Client: The target is the LigB-like protein from Leptospira interrogans, possibly a single domain of it: MPAALVSISVSPTNSTVAKGLQENFKATGIFTDNSNSDITDQVTWDSSNTDILSISNASDSHGLASTLNQGNVKVTASIGGIQGSTDFKVTQALEHHHHHH

The starting nanobody is: DVQLVESGGGLVQPGGSLRLSCAASESIFRGNAMAWYRQGPGEQRELVAVILKEGGTNYADSVKGRFTISRDNAKNMVYLLMSNLRPEDTAVYYCNRNGRDPWGQGTQVTVSS

A model of the two together, with the target as the first chain:
């Protein structure tokens, strides 16, 4: 019998990123034989609020997130009824200001 | 364009066995986890089993020990061997990429005493 998938770990955890930047999420599968493997390209990625953060399920960009608006979201990776998640925060855009020279 | 074709369903008595087959297009199958779902009369579609591209599996509690999912990566095929079938296994069975569009027409399994 092949090892069974027990849980999914999403990384980075509890991350904060400024609006207009990107984050690459990774999903790690943990199996009954205590092995693990990178399953980033096999899970379905979801954002709890796509107005705040979008996350890709497209070929060659699985887990790539784009920050769109300030706020808090939950990022979820799921496969076969098993899921892992993390909180994520988008802060205001970085602006280059020459106020302090 | 037909991307998923399930087959092998039929009428079987309780305690019987069936083997379901799924032919998937390469774009659906290659590099992806594949799963079987089922939908009984008046019920929502539910997960039965999943298999990762490297062979790791997970099963719904209701089918553990009775059903076996497998895949043939060279042929883009997914299989579900169903043993010791019960009336509550009666459903349309769907092969799918981790719950995402598109879906096939499914294959009917009827377990009748």
């Amino acid at each position: 019998m092949p090892a069974a998938l027990v849980s999914i770990s999403v990384s980075p955890t509890n991350s904060t990123v400024a609006k207009g930047l990107q984050e690459n999420f990774k999903a790690t599968g943990i199996f009954t034989d205590n092995s693990n493997s990178d399953i980033t390209d096999q899970v379905t990625w979801d954002s709890s609020n796509t107005d705040i953060l979008s996350i890709s399920n497209a070929s060659d960009s699985h887990g790539l997130a784009s920050t769109l608006n300030q706020g808090n979201v939950k990022v979820t990776a799921s496969i076969g009824g098993i899921q892992g998640s993390t909180d994520f925060k988008v802060t205001q855009a970085l602006e280059h200001h020459h106020h302090h020279h | 364009d037909v991307q998923l074709v399930e087959s092998g369903g039929g009428l079987v008595q309780p305690g019987g066995s069936l083997r379901l087959s799924c032919a998937a297009s390469e774009s659906i199958f290659r590099g992806n986890a594949m799963a079987w779902y089922r939908q009984g009369p008046g019920e929502q579609r539910e997960l039965v089993a999943v298999i990762l591209k490297e062979g790791g599996t997970n099963y719904a509690d209701s089918v553990k020990g009775r059903f076996t999912i497998s895949r043939d990566n060279a042929k883009n095929m997914v299989y579900l061997l169903m043993s010791n079938l019960r009336p509550e296994d009666t459903a349309v069975y769907y092969c799918n990429r981790n719950g995402r569009d598109p879906w096939g027409q499914g294959t009917q399994v009827t377990v009748s005493s």

Consultant: All the structures and binding outcomes here are computational estimates, and none has been measured.

Client: Numbering each chain sequentially, what does Ala33Pro + Glu54Met do in the nanobody?

Consultant: Predicted affinity increases, so both substitutions carry forward. In CDR1, Ala33 rests on the target's Ile79, and proline reaches Gln42 as well. In CDR2, Glu54 hydrogen bonds to Gln42, whereas methionine lies against the target's Ile39. Among other shifts, the binder's Gly31 gains a backbone hydrogen bond to Gln42. Extra nonpolar contact plausibly helps, but this variant cannot divide the credit between the two.

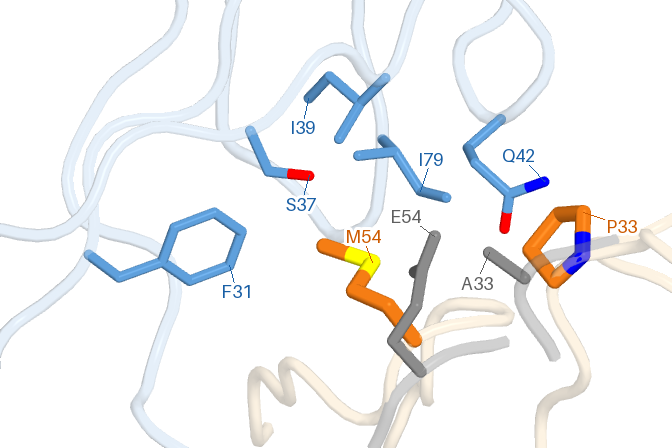
Ala33Pro + Glu54Met near the target's Ile39, Gln42 and Ile79, with old side chains gray, new ones orange and target residues blue. These views use one predicted model apiece and draw its polar contacts as dashes; the text follows the consensus of the predictions, so the two can differ.

Client: What about Thr57Val in CDR2?

Consultant: It ranks better and joins the best design so far. Thr57 touches the target's Pro2 and forms backbone-to-backbone hydrogen bonds with Ala3 and Leu5. Valine preserves all of that and adds contact with Ala4. Exchanging a hydroxyl for a methyl keeps the branched shape and probably suits these nonpolar neighbours.

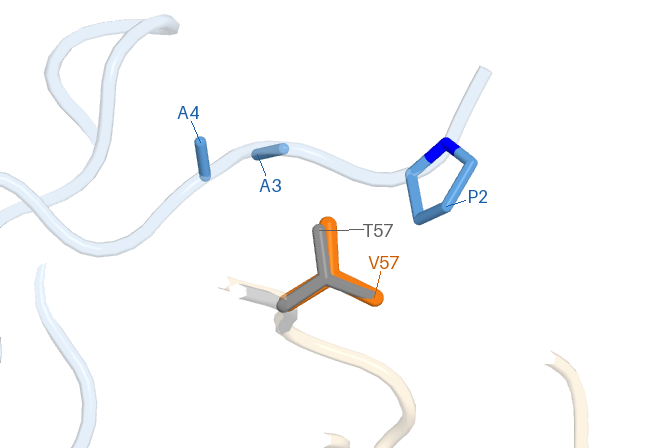
Thr57Val beside the target's Pro2, Ala3 and Ala4.

Client: How does Lys53Arg fare, also in CDR2?

Consultant: It underperforms in silico, and lysine stays. Both residues form a salt bridge with the target's Asp41, lie against Gln42 and hydrogen bond to it through the backbone. Nearby, the binder's Leu52 picks up contact with Gln42 while Gly31 loses its bond there. The bulkier charged group may nudge the loops, though the contacts offer no clear explanation.

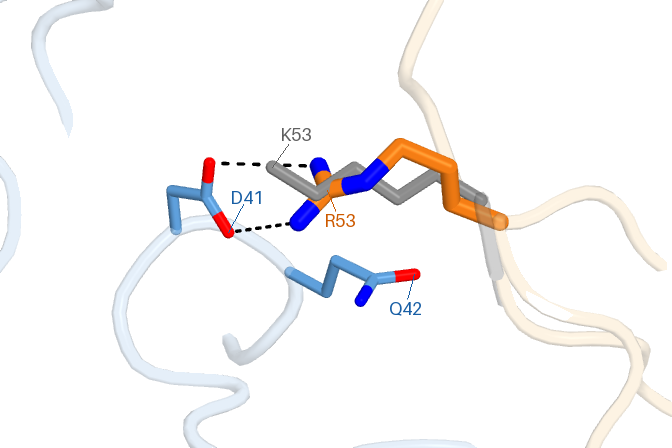
Lys53Arg with the target's Asp41 and Gln42.

Client: And Asn98Ser in CDR3?

Consultant: That ranks far worse and is dropped. Asn98 hydrogen bonds to the target's Thr44 and sits against Ile79. With serine, the complex has no reliable predicted arrangement, so I cannot describe new contacts. The shorter side chain may be unable to reach both partners.

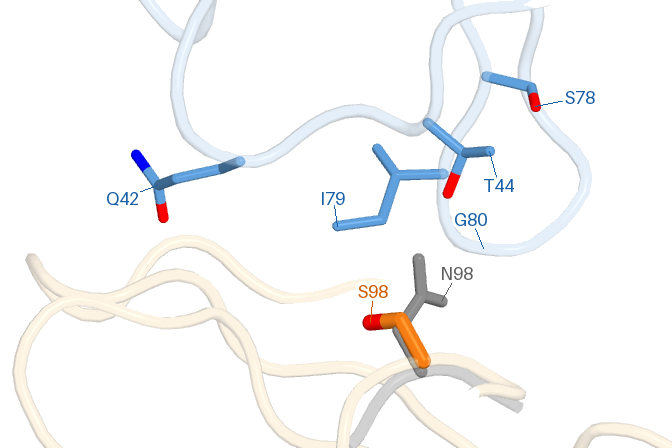
Asn98Ser with target residues including Thr44 and Ile79.

Client: What happens with Val57Ile + Asn58Asp in CDR2?

Consultant: Predicted affinity decreases sharply, and neither is kept. In the best design so far, Val57 lies along the target's Pro2 to Leu5 stretch, while Asn58 hydrogen bonds to the Gly80 backbone and touches Ile82. The variant cannot be placed on the target with confidence. Isoleucine might crowd the backbone pairing, or aspartate might put a charge against a nonpolar surface; either or both could be responsible.

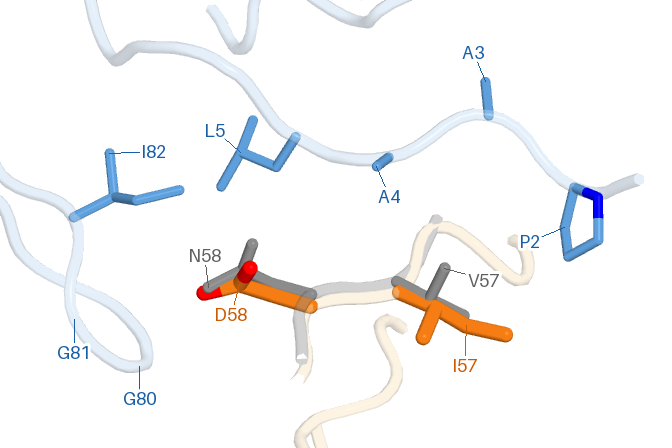
Val57Ile + Asn58Asp near the target's Pro2 to Leu5 and Gly80 to Ile82.

Client: Where does Asn32Tyr in CDR1 land?

Consultant: It ranks far worse, so Asn32 remains. Asparagine only grazes the target's Gln42, and tyrosine instead brushes Ser59. The binder's Gly31 also loses its backbone bond to Gln42. A disturbed loop is possible, but such faint contacts do little to explain so large a drop.

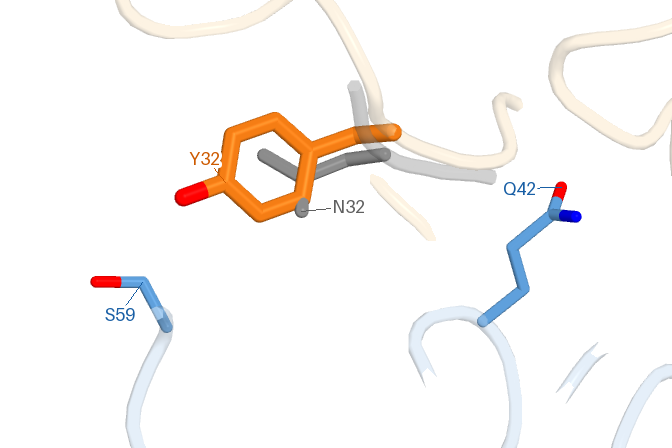
Asn32Tyr with the target's Gln42 and Ser59.

Client: What is the prediction for Met54Thr?

Consultant: It is expected to hurt considerably, and methionine is retained. Met54 reaches the target's Ile39, whereas threonine finds no lasting partner. Again the binder's Gly31 lets go of Gln42 and Leu52 comes into contact with it. I infer that a long, flexible, nonpolar side chain spans a gap here that a short polar one cannot.

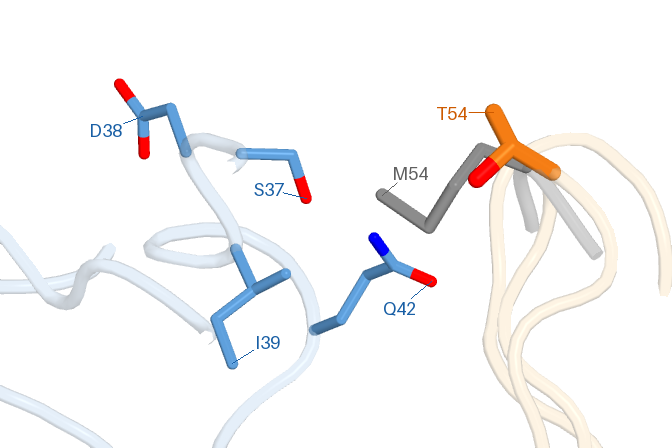
Met54Thr near the target's Ser37, Asp38, Ile39 and Gln42.

Client: How about Pro33Thr?

Consultant: This variant underperforms badly in silico and is set aside. Proline fits against the target's Gln42 and Ile79; threonine replaces that packing with hydrogen bonds to the Gln42 side chain and backbone. The binder's Asn98 gains backbone partners too, but Val50 loses contact with the target's Gly80, and Val57 with Pro2. The new hydrogen bonds apparently cannot make up for the lost nonpolar fit, perhaps because those groups could equally well bond to water.

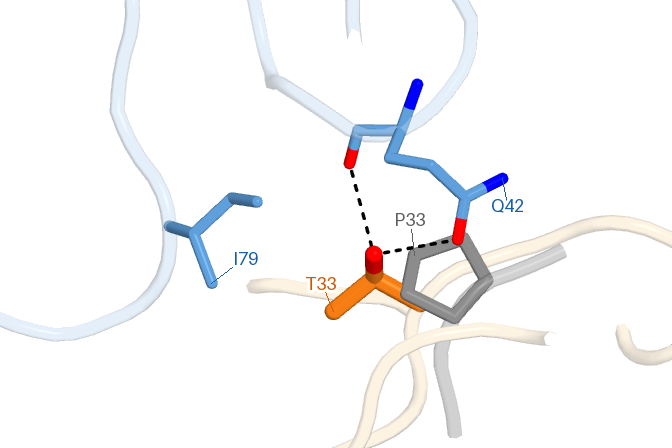
Pro33Thr beside the target's Gln42 and Ile79.

Client: And Val57Pro?

Consultant: Predicted affinity decreases steeply, so valine stays. Proline keeps the contact with the target's Ala4 and the backbone bond to Leu5, but loses both Pro2 and the backbone bond to Ala3. Proline has no amide hydrogen to donate, which likely explains the broken pairing. Next door, the binder's Asn58 switches its hydrogen bond from the target's Gly80 to Leu5.

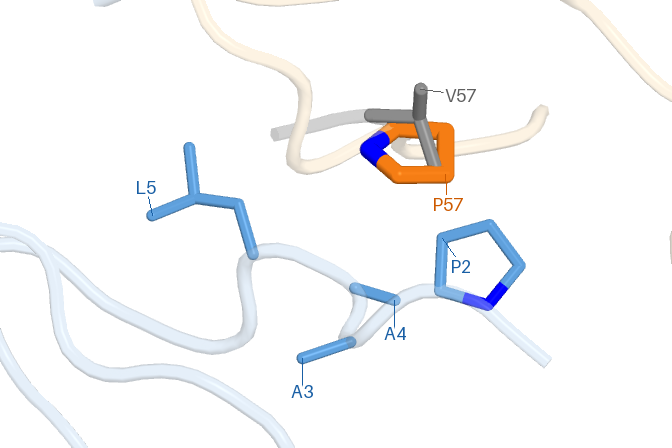
Val57Pro along the target's Pro2, Ala3, Ala4 and Leu5.

Client: What does Asn58Ile do?

Consultant: It outperforms the best design so far in silico and takes its place. Asparagine offers a hydrogen bond to the target's Gly80 backbone and contact with Ile82. Isoleucine gives up the bond but nestles among Leu5, Ile79, Gly80 and Ile82, a hydrophobic patch that seems to favor a matching side chain. The gain comes even though the binder's Val50 loses contact with Gly80, Leu52 shifts from Ile79 to Gln42, and Gly31 loses its bond to Gln42. Losing that last bond therefore need not lower the ranking.

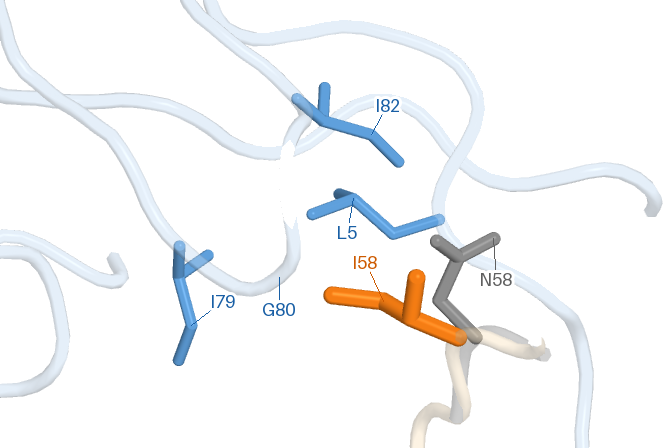
Asn58Ile among the target's Leu5, Ile79, Gly80 and Ile82.

Client: How does Pro33Val compare?

Consultant: It ranks worse, and proline is kept. Valine touches the same target residues, Gln42 and Ile79, but the binder's Asn98 no longer rests on Ile79. Being nonpolar appears to be only part of the requirement. Proline's compact ring or its restraint on the backbone may also help seat the surrounding residues.

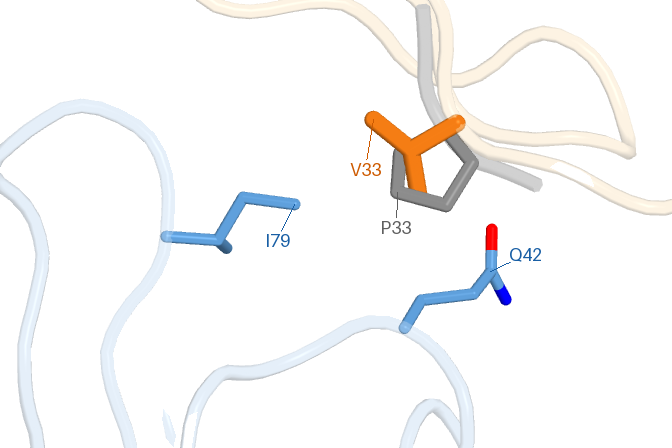
Pro33Val next to the target's Gln42 and Ile79.

Client: What about Lys53Ser?

Consultant: Predicted affinity is essentially unchanged, and the design keeps lysine. Serine loses the salt bridge to the target's Asp41 and the packing against Gln42, but retains the backbone bond to Gln42 and adds another hydrogen bond to it. The binder's Met54 also gains contact with the target's Phe31. The salt bridge thus looks replaceable, and since arginine preserves it yet ranks worse, positive charge alone does not seem to decide this position.

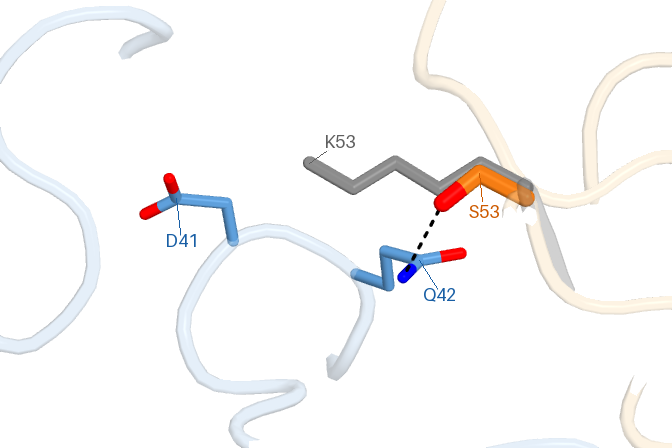
Lys53Ser with the target's Asp41 and Gln42.

Client: And Arg100Ala in CDR3?

Consultant: That is expected to help, and it carries forward. Neither arginine nor alanine makes persistent contact with the target. The differences appear elsewhere: the binder's Gly31 bonds to Gln42 again, Leu52 returns to Ile79, and Met54 lies against Ile39. Removing a large charged side chain may let the loops settle differently, but any such effect is indirect and the mechanism is uncertain.

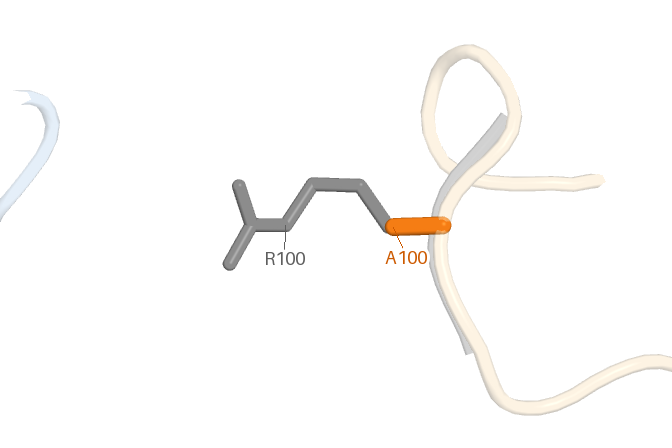
Arg100Ala, with no target residue near enough to be drawn.

Client: What comes of Pro33Asn?

Consultant: Predicted affinity decreases markedly, so Pro33 stays. Asparagine still touches the target's Ile79, but trades packing on Gln42 for a hydrogen bond to its backbone. Around it, the binder's Gly31 loses its bond to Gln42, Met54 leaves Ile39, and Asn98 leaves Ile79. As with threonine, a polar side chain here seems to win local hydrogen bonding at the expense of the wider fit.

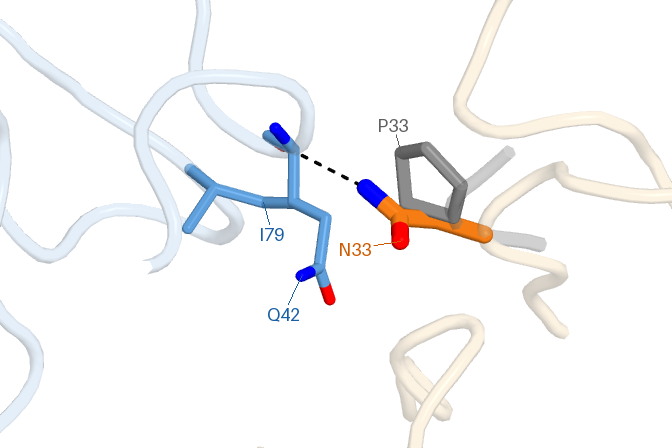
Pro33Asn by the target's Gln42 and Ile79.

Client: How does Asn32Thr do?

Consultant: It underperforms in silico and is not adopted. Both side chains only skim the target's Gln42, so the contacts do not account for the decline. Threonine's branching close to the backbone might suit this loop less well, but that is conjecture.

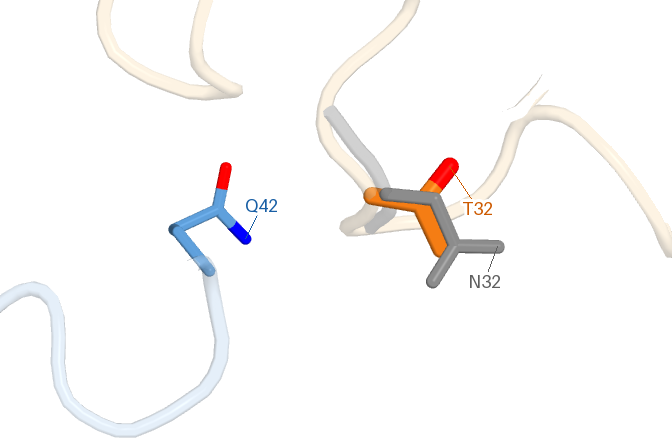
Asn32Thr near the target's Gln42.

Client: And Asn32Phe?

Consultant: It ranks about the same, and asparagine is retained. Phenylalanine has the same marginal contact with the target's Gln42. An aromatic ring can evidently be accommodated in the model, so size alone is an unlikely reason for tyrosine's poor result. Its hydroxyl could matter, as could its being tried before Ile58 and Ala100 were in place.

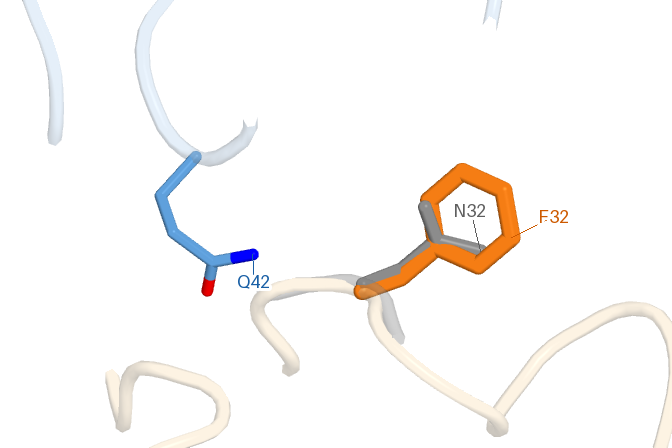
Asn32Phe near the target's Gln42.

Client: Which design is best overall?

Consultant: The one carrying Ala33Pro + Glu54Met + Thr57Val + Asn58Ile + Arg100Ala. It ranks far better than the starting nanobody, and its interface is predicted with confidence. Its sequence is: DVQLVESGGGLVQPGGSLRLSCAASESIFRGNPMAWYRQGPGEQRELVAVILKMGGVIYADSVKGRFTISRDNAKNMVYLLMSNLRPEDTAVYYCNRNGADPWGQGTQVTVSS

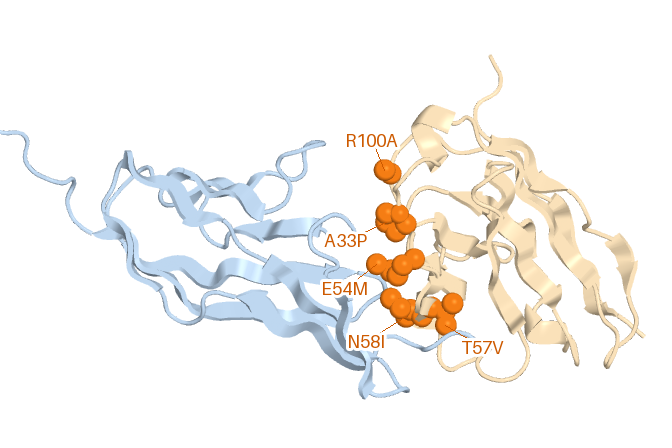
The whole final complex, with the target pale blue, the binder pale orange and the side chains that differ from the start as orange spheres.

Client: What does this target want from a binder?

Consultant: The predictions favor nonpolar packing around the target's Ile79, supported by backbone hydrogen bonds. The binder's Pro33, Val50, Leu52, Ile58 and Asn98 all meet that residue. Ile58 extends the coverage to Leu5, Gly80 and Ile82, while Leu52 reaches the target's Phe31 and the framework residue Leu47 rests on Gly80. Positions 47, 50 and 52 are never varied, so their preferences remain open.

Among the side chains tried, the predictions favor proline at binder position 33, a long nonpolar one at 54 to reach Ile39, and a branched hydrophobic one at 58. At 57 they favor valine, which packs against Pro2 and Ala4 while leaving its backbone free to pair with Ala3 and Leu5. Position 53 accepts lysine or serine, both hydrogen bonding to Gln42. Asparagine is preferred to serine at 98, and alanine to arginine at 100, outside the direct interface.

They argue against threonine or asparagine at 33 and, less strongly, valine. They also disfavor threonine at 54, proline at 57, Ile57 combined with Asp58, arginine at 53, and tyrosine or threonine at 32. Where a substitution gains a hydrogen bond at the cost of nonpolar packing, the predictions here generally favor keeping the packing.